Mutations in an antibody Fv modelled against a DUF6883 protein

Target, a bacterial DUF6883 domain-containing protein: MSLDYIFKPGADHGKNVVFESLGYTADDSATLSEIWQTQAAQKYANGDFTLGKADQYGQRINIEIALPGKGGASRQTSYLQSGWMIQPDGSLKLNTPFSGFTRSRP

Starting Fv, with heavy chain (HC) and light chain (LC) each numbered sequentially: VH: QITLKESGPTLVKPTQTLTLTCTVSGFSLTEYAVHWIRQPPGKALEWLGVILPDDNKRYNAAFMSRLTITKDNSKNQVVLTMNNMDPVDTATYYCARNYSSEDHFAYWGQGTLVTVSS VL: DIQMTQSPSSLSASVGDRVTITCKASQDVLLFVAWYQQKPGKAPKLLIYDSSIRATGVPDRFSGSGYGTDFTFTISSLQPEDIATYFCQQSNKLPKTFGQGTKLEIK

Backbone model:
Amino acid sequence: MSLDYIFKPGADHGKNVVFESLGYTADDSATLSEIWQTQAAQKYANGDFTLGKADQYGQRINIEIALPGKGGASRQTSYLQSGWMIQPDGSLKLNTPFSGFTRSRP
Amino acid sequence: QITLKESGPTLVKPTQTLTLTCTVSGFSLTEYAVHWIRQPPGKALEWLGVILPDDNKRYNAAFMSRLTITKDNSKNQVVLTMNNMDPVDTATYYCARNYSSEDHFAYWGQGTLVTVSS
Amino acid sequence: DIQMTQSPSSLSASVGDRVTITCKASQDVLLFVAWYQQKPGKAPKLLIYDSSIRATGVPDRFSGSGYGTDFTFTISSLQPEDIATYFCQQSNKLPKTFGQGTKLEIK
Repeated sequence: MSLDYIFKPGADHGKNVVFESLGYTADDSATLSEIWQTQAAQKYANGDFTLGKADQYGQRINIEIALPGKGGASRQTSYLQSGWMIQPDGSLKLNTPFSGFTRSRP
Repeated sequence: QITLKESGPTLVKPTQTLTLTCTVSGFSLTEYAVHWIRQPPGKALEWLGVILPDDNKRYNAAFMSRLTITKDNSKNQVVLTMNNMDPVDTATYYCARNYSSEDHFAYWGQGTLVTVSS
Repeated sequence: DIQMTQSPSSLSASVGDRVTITCKASQDVLLFVAWYQQKPGKAPKLLIYDSSIRATGVPDRFSGSGYGTDFTFTISSLQPEDIATYFCQQSNKLPKTFGQGTKLEIK
């Protein structure tokens, strides 16, 4: 899983600014992937998700990712909706890294 | 306005089954999970379990052998059933909901004290 | 289960004092810690969630911080209405678990 595309200028309508304001850069793609996977696995086990579309490809779920600021920005948190597919073995596959923010920022 | 309200018996004898109903308003049980939490007098809160929007359940392992949570989405009701009550189960029982899709409890019922004694 | 250990168990302070309460989780809970205020006979009231975010309507004097296993809750200037018991709670793993509480009194 790669989140490199988030940091490409203009590709995602400037969403890279949010990650950069929290201290993340393109070099943090692996760290962001770990944050997504760790939170999604735990939130799925806890039942902290909403149902998405179900079809012949499976059941989709939405998981809110809480992305804390890095380093000196650690008191800033952004809340991002991510989309996942439940696999036949019960694991999660990332479909959509984020579709937008789920909350008003403080 | 989001509200939750617990109802049911306030006195139960040992070995009897407790049934409590949480009636909710201002939100849909098809969109939000509802949790049951209890507090023995003078003690810490204990999380009992949760019923999810898709009707799946998660129970605290310490209680799961005698605990059942069900719901009726159309009646806005979540039901806690706890078998084989004992005096140590005396507590205030709360139903609660998270603020949005998070797992912290922003909305609580007023609670109902259930006393288990002969 | 993840144990949440609060310090101190009770605390007496004067109006205007800075009050600090800590919680230590027995396992990593990331940022998923909430803090509640509970007055006698009442349900808990959520003050802080996700370690540092104030719930709607909660005064600025209440704050929180921490990540991983060590968490801090602070009242910057204690008010008379802040007499209550305060609890931390982790929600990273089920069962959700609560600290034993800190009873706060005003001298």

All structures and effects on binding were predicted by a model, and none was measured.

Trial 1. LC Leu94→Ser was predicted to bind worse than the starting design, which remained the reference. The leucine, in CDR-L3, had rested against target Asn46, a helix residue. The serine variant could not be placed reliably, so the loss of packing from a small polar side chain was only an inferred cause.

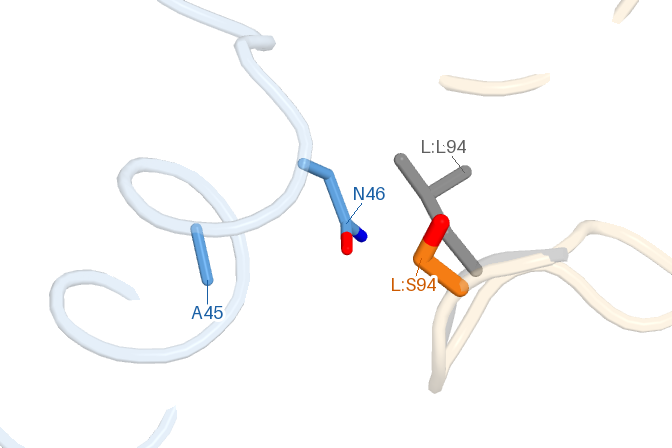
LC Leu94→Ser overlaid on the reference pose, with the old side chain in gray, the new one in orange, and target Ala45 and Asn46 in blue. Throughout, dashed lines are the polar contacts of just the one model drawn; the discussion ignores those that don't recur across predictions.

Trial 2. With HC Arg58→Leu, computed binding went down, and the mutation was dropped. This CDR-H2 arginine had only grazed target Ala45 and Asn46, and the variant gave no dependable complex. Such light contact explained little, although arginine's reach and polar tip may have mattered.

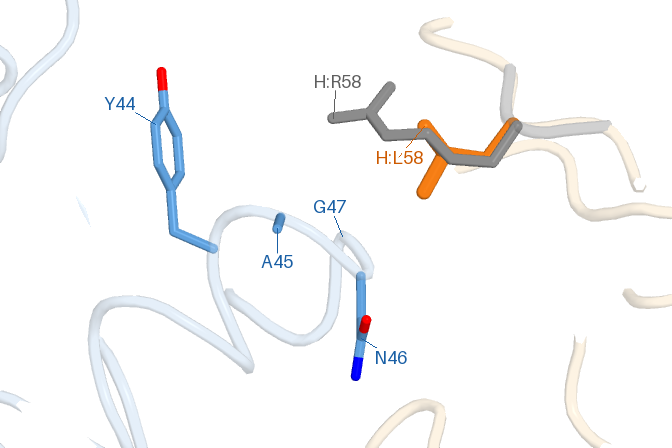
HC Arg58→Leu overlaid on the reference pose, beside target Tyr44, Ala45, Asn46 and Gly47.

Trial 3. LC Leu31→Tyr underperformed the reference in silico and was not kept. Leucine in CDR-L1 had packed against target Ala66, on a strand. The model was unsure how the tyrosine variant sat; a larger ring with a hydroxyl may have fitted poorly over this small nonpolar residue.

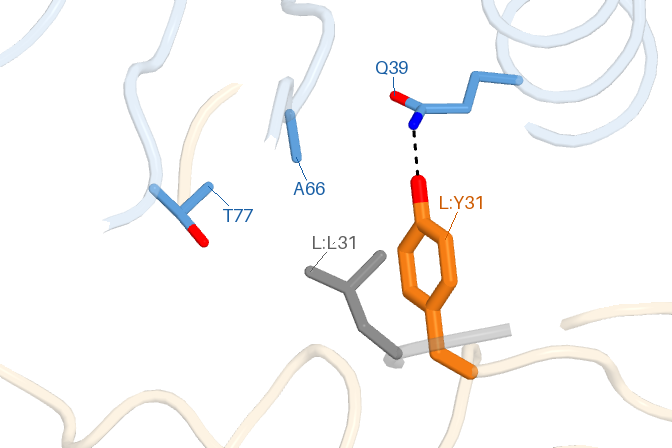
LC Leu31→Tyr with target Gln39, Ala66 and Thr77.

Trial 4. LC Asn92→Phe was predicted to bind far better and became the reference. Asparagine in CDR-L3 had made backbone hydrogen bonds to target Gln42 and Asn46. Phenylalanine kept the bond to Asn46 and replaced the other with packing against Gln42. The ring probably covered more of the helix surface, since even a polar residue like glutamine offers methylene groups and a flat amide to lie against.

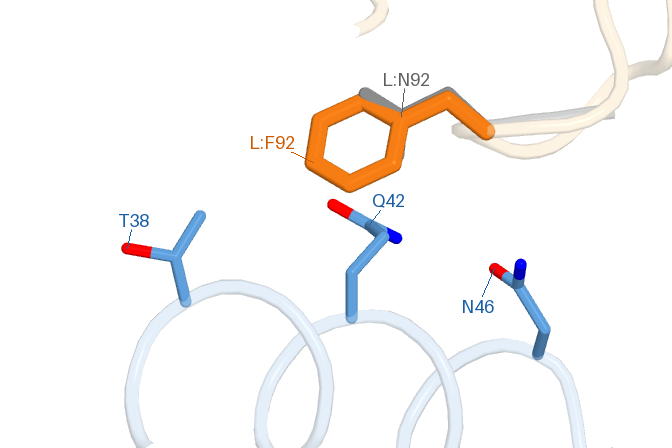
LC Asn92→Phe with target Thr38, Gln42 and Asn46.

Trial 5. HC Arg58→His was predicted to be severely damaging, so arginine stayed. In the new reference, it donated a hydrogen bond to the backbone of target Ala45. No trustworthy pose emerged with histidine, which is shorter and mostly uncharged. Like leucine before it, it presumably could not carry a donor that far.

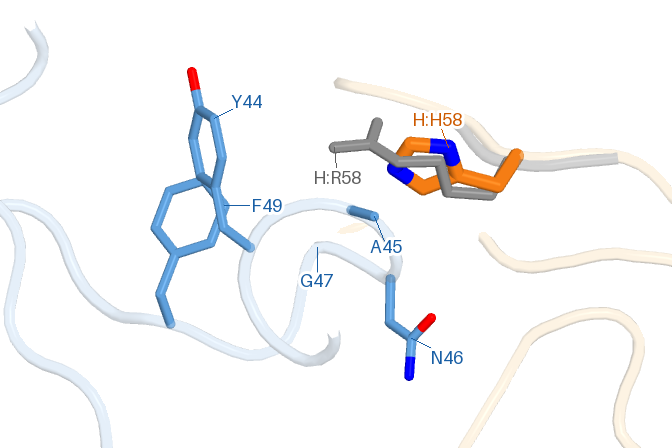
HC Arg58→His overlaid on the reference pose, near target Tyr44, Ala45, Asn46, Gly47 and Phe49.

Trial 6. HC Tyr32→Asn was predicted to be tolerated, leaving computed binding about level with the reference. Neither side chain at this CDR-H1 position touched the target consistently, which probably explained the indifference. The reference kept its tyrosine.

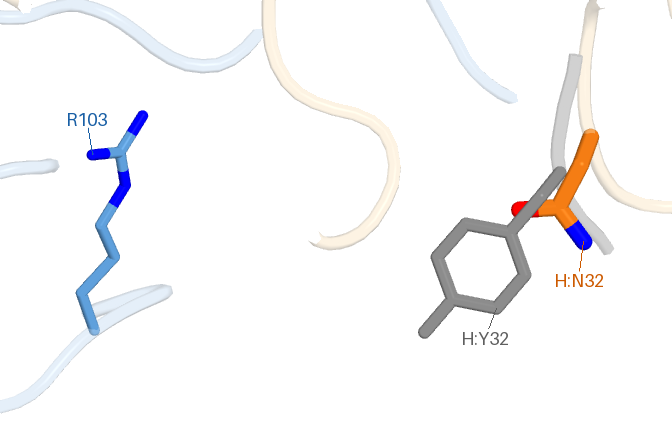
HC Tyr32→Asn with target Arg103.

Trial 7. LC Lys93→Thr together with LC Leu94→Tyr made the Fv much less likely to bind, by the model, and neither was kept. The original CDR-L3 residues had lain against target Gln42 and Asn46, respectively. The double variant's placement was uncertain. A short branched threonine or a bulky tyrosine could each have spoiled the fit along the helix, but their effects could not be separated.

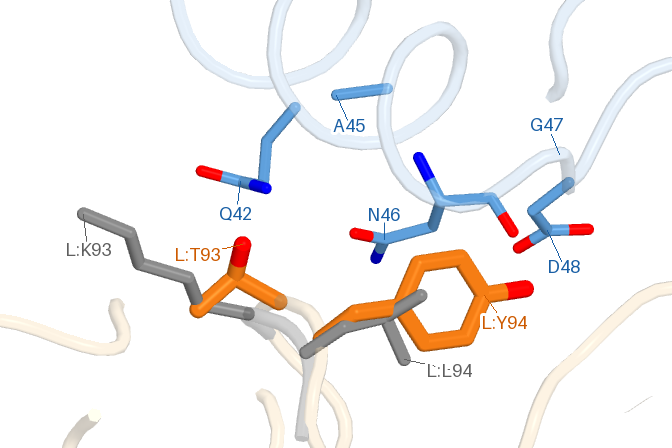
LC Lys93→Thr and Leu94→Tyr overlaid on the reference pose, with target Gln42, Ala45, Asn46, Gly47 and Asp48.

Trial 8. After LC Lys93→Asn, computed binding fell sharply, and lysine was retained. It had packed against target Gln42, whereas the asparagine variant had no well-defined binding mode. Lysine's long hydrocarbon stem may have supplied a surface that a short amide could not.

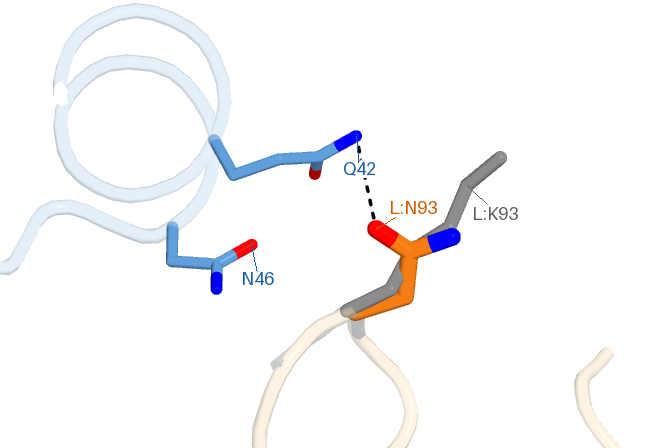
LC Lys93→Asn with target Gln42 and Asn46.

Trial 9. LC Asp50→Tyr was predicted to bind worse and was set aside. The CDR-L2 aspartate had both hydrogen-bonded to and packed against target Tyr79. Tyrosine instead bonded to target Lys43 and Glu64 and lay against Glu64, Ala66 and Tyr79. The Fv also shifted: HC Leu52 and Ser101 met target Phe49, HC Tyr99 met target Pro106, and LC Leu30 left target Gln39. The new contacts apparently did not make up for the lost hydrogen bond and the altered seating.

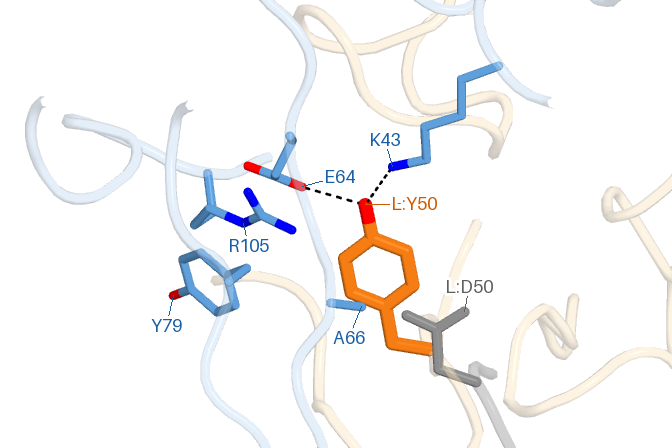
LC Asp50→Tyr with target Lys43, Glu64, Ala66, Tyr79 and Arg105.

Trial 10. LC Lys93→Tyr underperformed in silico, leaving the reference unchanged. Tyrosine still packed against target Gln42, and LC Ile53 gained contact with target Tyr79. The preserved packing may be why it cost less than asparagine, but the contacts did not explain why it trailed lysine.

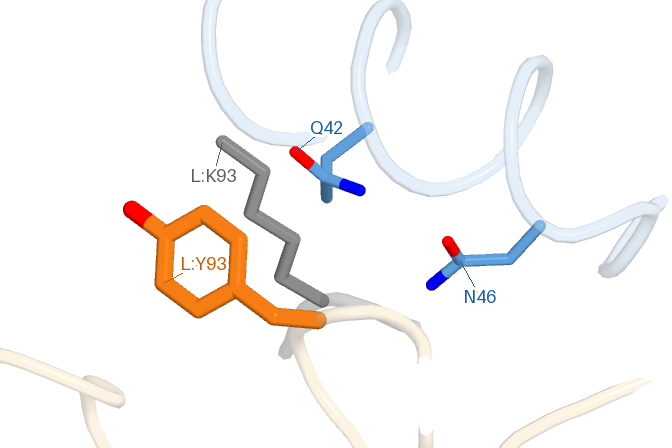
LC Lys93→Tyr with target Gln42 and Asn46.

Trial 11. HC Ser100→His and HC His104→Pro were jointly predicted to be advantageous, and both entered the reference. Neither original CDR-H3 residue had held a stable contact with the target. HC His100 now packed against target Arg103, a loop residue, and LC Leu30 picked up target Thr38, while HC Pro104 made no lasting contact. An imidazole ring can lie along an arginine side chain, and proline may have stiffened CDR-H3, but neither mutation was tested alone.

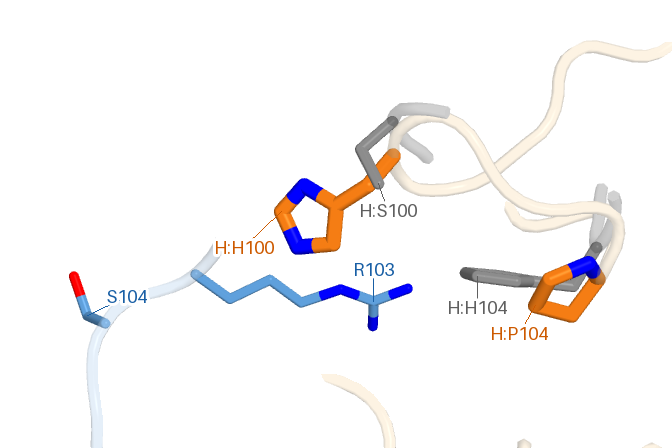
HC Ser100→His and His104→Pro with target Arg103 and Ser104.

Trial 12. HC Leu52→Glu sent computed binding steeply down and was discarded. The CDR-H2 leucine had covered target Gly47, in a loop, and the model could not settle on a pose for the variant. Glutamate probably put a charge where nonpolar packing was preferred, with target Asp48 next door as a possible source of repulsion.

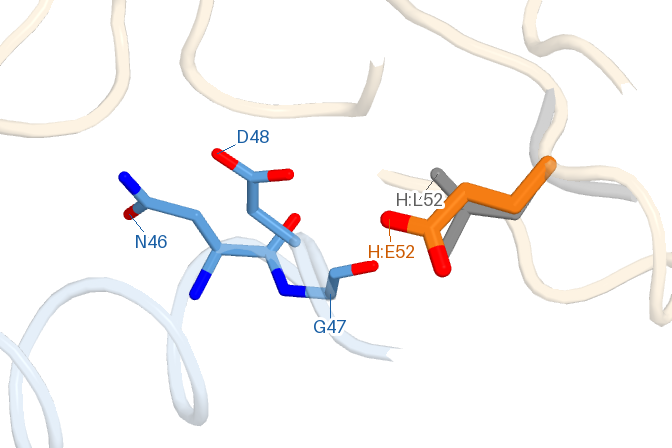
HC Leu52→Glu overlaid on the reference pose, beside target Asn46, Gly47 and Asp48.

Trial 13. LC Leu94→Trp was predicted to bind far worse, so leucine stayed. Tryptophan maintained the packing against target Asn46, but HC Leu52 lost target Gly47. HC Glu102 also lost its salt bridge to target Lys43 and moved away from the like-charged target Glu64. The large indole may have pushed the heavy chain off the surface. Taken with the serine result, this suggested a position suited to a medium-sized hydrophobic residue.

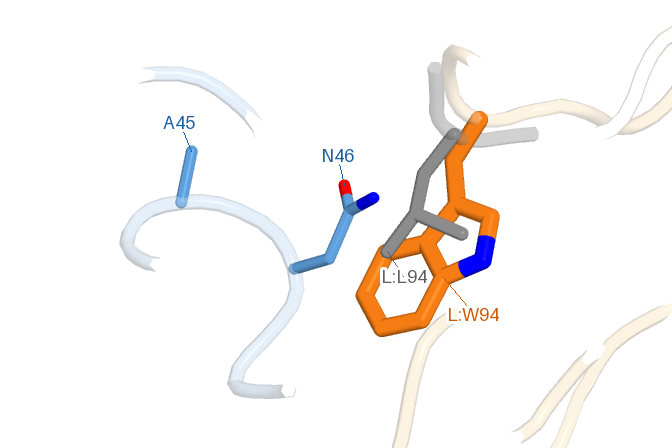
LC Leu94→Trp with target Ala45 and Asn46.

Trial 14. Combining HC Arg58→His with LC Leu94→Ser gave a variant that greatly underperformed in silico and was not carried forward. Both original residues had packed against target Asn46, and the arginine had also bonded to the backbone of target Ala45. No reliable complex was obtained. Each mutation had lowered computed binding alone in an earlier reference, so both plausibly contributed.

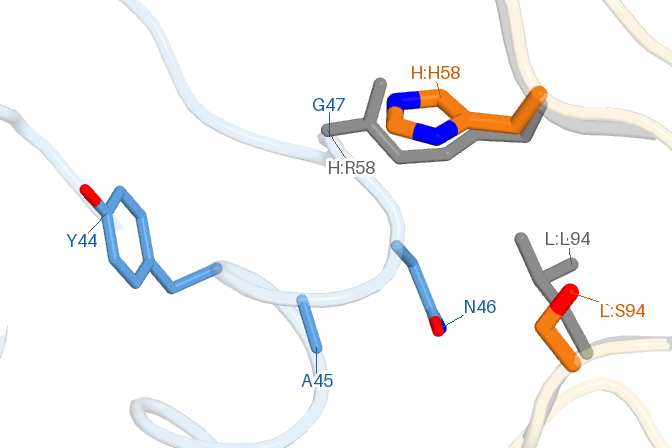
HC Arg58→His and LC Leu94→Ser overlaid on the reference pose, with target Tyr44, Ala45, Asn46 and Gly47.

Trial 15. With HC Glu102→Ser, computed binding went up, and the variant became the reference. The CDR-H3 glutamate had formed a salt bridge with target Lys43 but sat close to the negative target Glu64. Serine packed against target Asp48 instead, and LC Ile53 gained contacts with target Thr77 and Tyr79. Removing a negative charge near two acidic residues probably outweighed the lost salt bridge, and the smaller side chain may have allowed a closer approach.

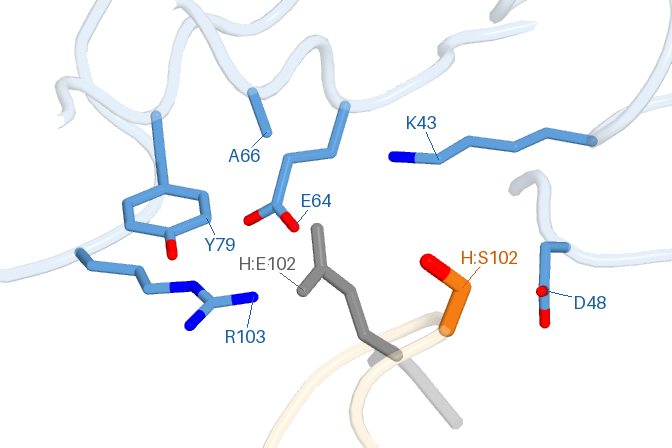
HC Glu102→Ser with target Lys43, Asp48, Glu64, Ala66, Tyr79 and Arg103.

The best design overall carried LC Asn92→Phe, HC Ser100→His, HC Glu102→Ser and HC His104→Pro. It was predicted to bind far better than the start, with a confidently modelled interface.

Final Fv: VH: QITLKESGPTLVKPTQTLTLTCTVSGFSLTEYAVHWIRQPPGKALEWLGVILPDDNKRYNAAFMSRLTITKDNSKNQVVLTMNNMDPVDTATYYCARNYHSSDPFAYWGQGTLVTVSS VL: DIQMTQSPSSLSASVGDRVTITCKASQDVLLFVAWYQQKPGKAPKLLIYDSSIRATGVPDRFSGSGYGTDFTFTISSLQPEDIATYFCQQSFKLPKTFGQGTKLEIK

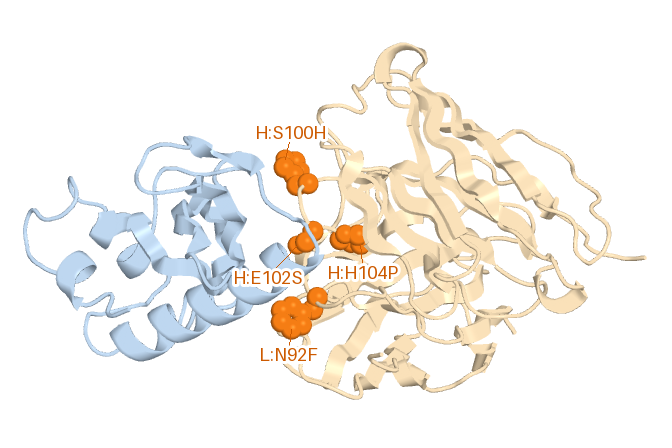
The final complex, with the target in pale blue, the Fv in pale orange, and side chains that differ from the start as orange spheres.

The predictions favored a light chain that packed along the target helix from Thr38 to Asn46. An aromatic ring at LC position 92 gave the largest gain, supported by the long side chain of LC Lys93 on target Gln42 and the medium-sized LC Leu94 on target Asn46. Hydrophobic LC Leu30, Leu31 and Phe32 together covered target Thr38, Gln39, Lys43 and Ala66. On the target strands, the short LC Asp50 hydrogen-bonded to Tyr79, while LC Ile53 met target Thr77 and Tyr79 and the framework residue LC Tyr67 met target Pro68. LC positions 30, 32, 53 and 67 were never varied.

In the heavy chain, the model favored nonpolar Leu52 over target Gly47, the long donor Arg58 at the backbone of target Ala45, and a small neutral residue at position 102 beside target Asp48. HC His100 on target Arg103 was favored as a pair with HC Pro104. The predictions argued against negative charge at HC 52 or 102, shorter side chains at HC 58 or LC 93 and 94, and bulky aromatics at LC 31, 50, 93 or 94, even where these added contacts.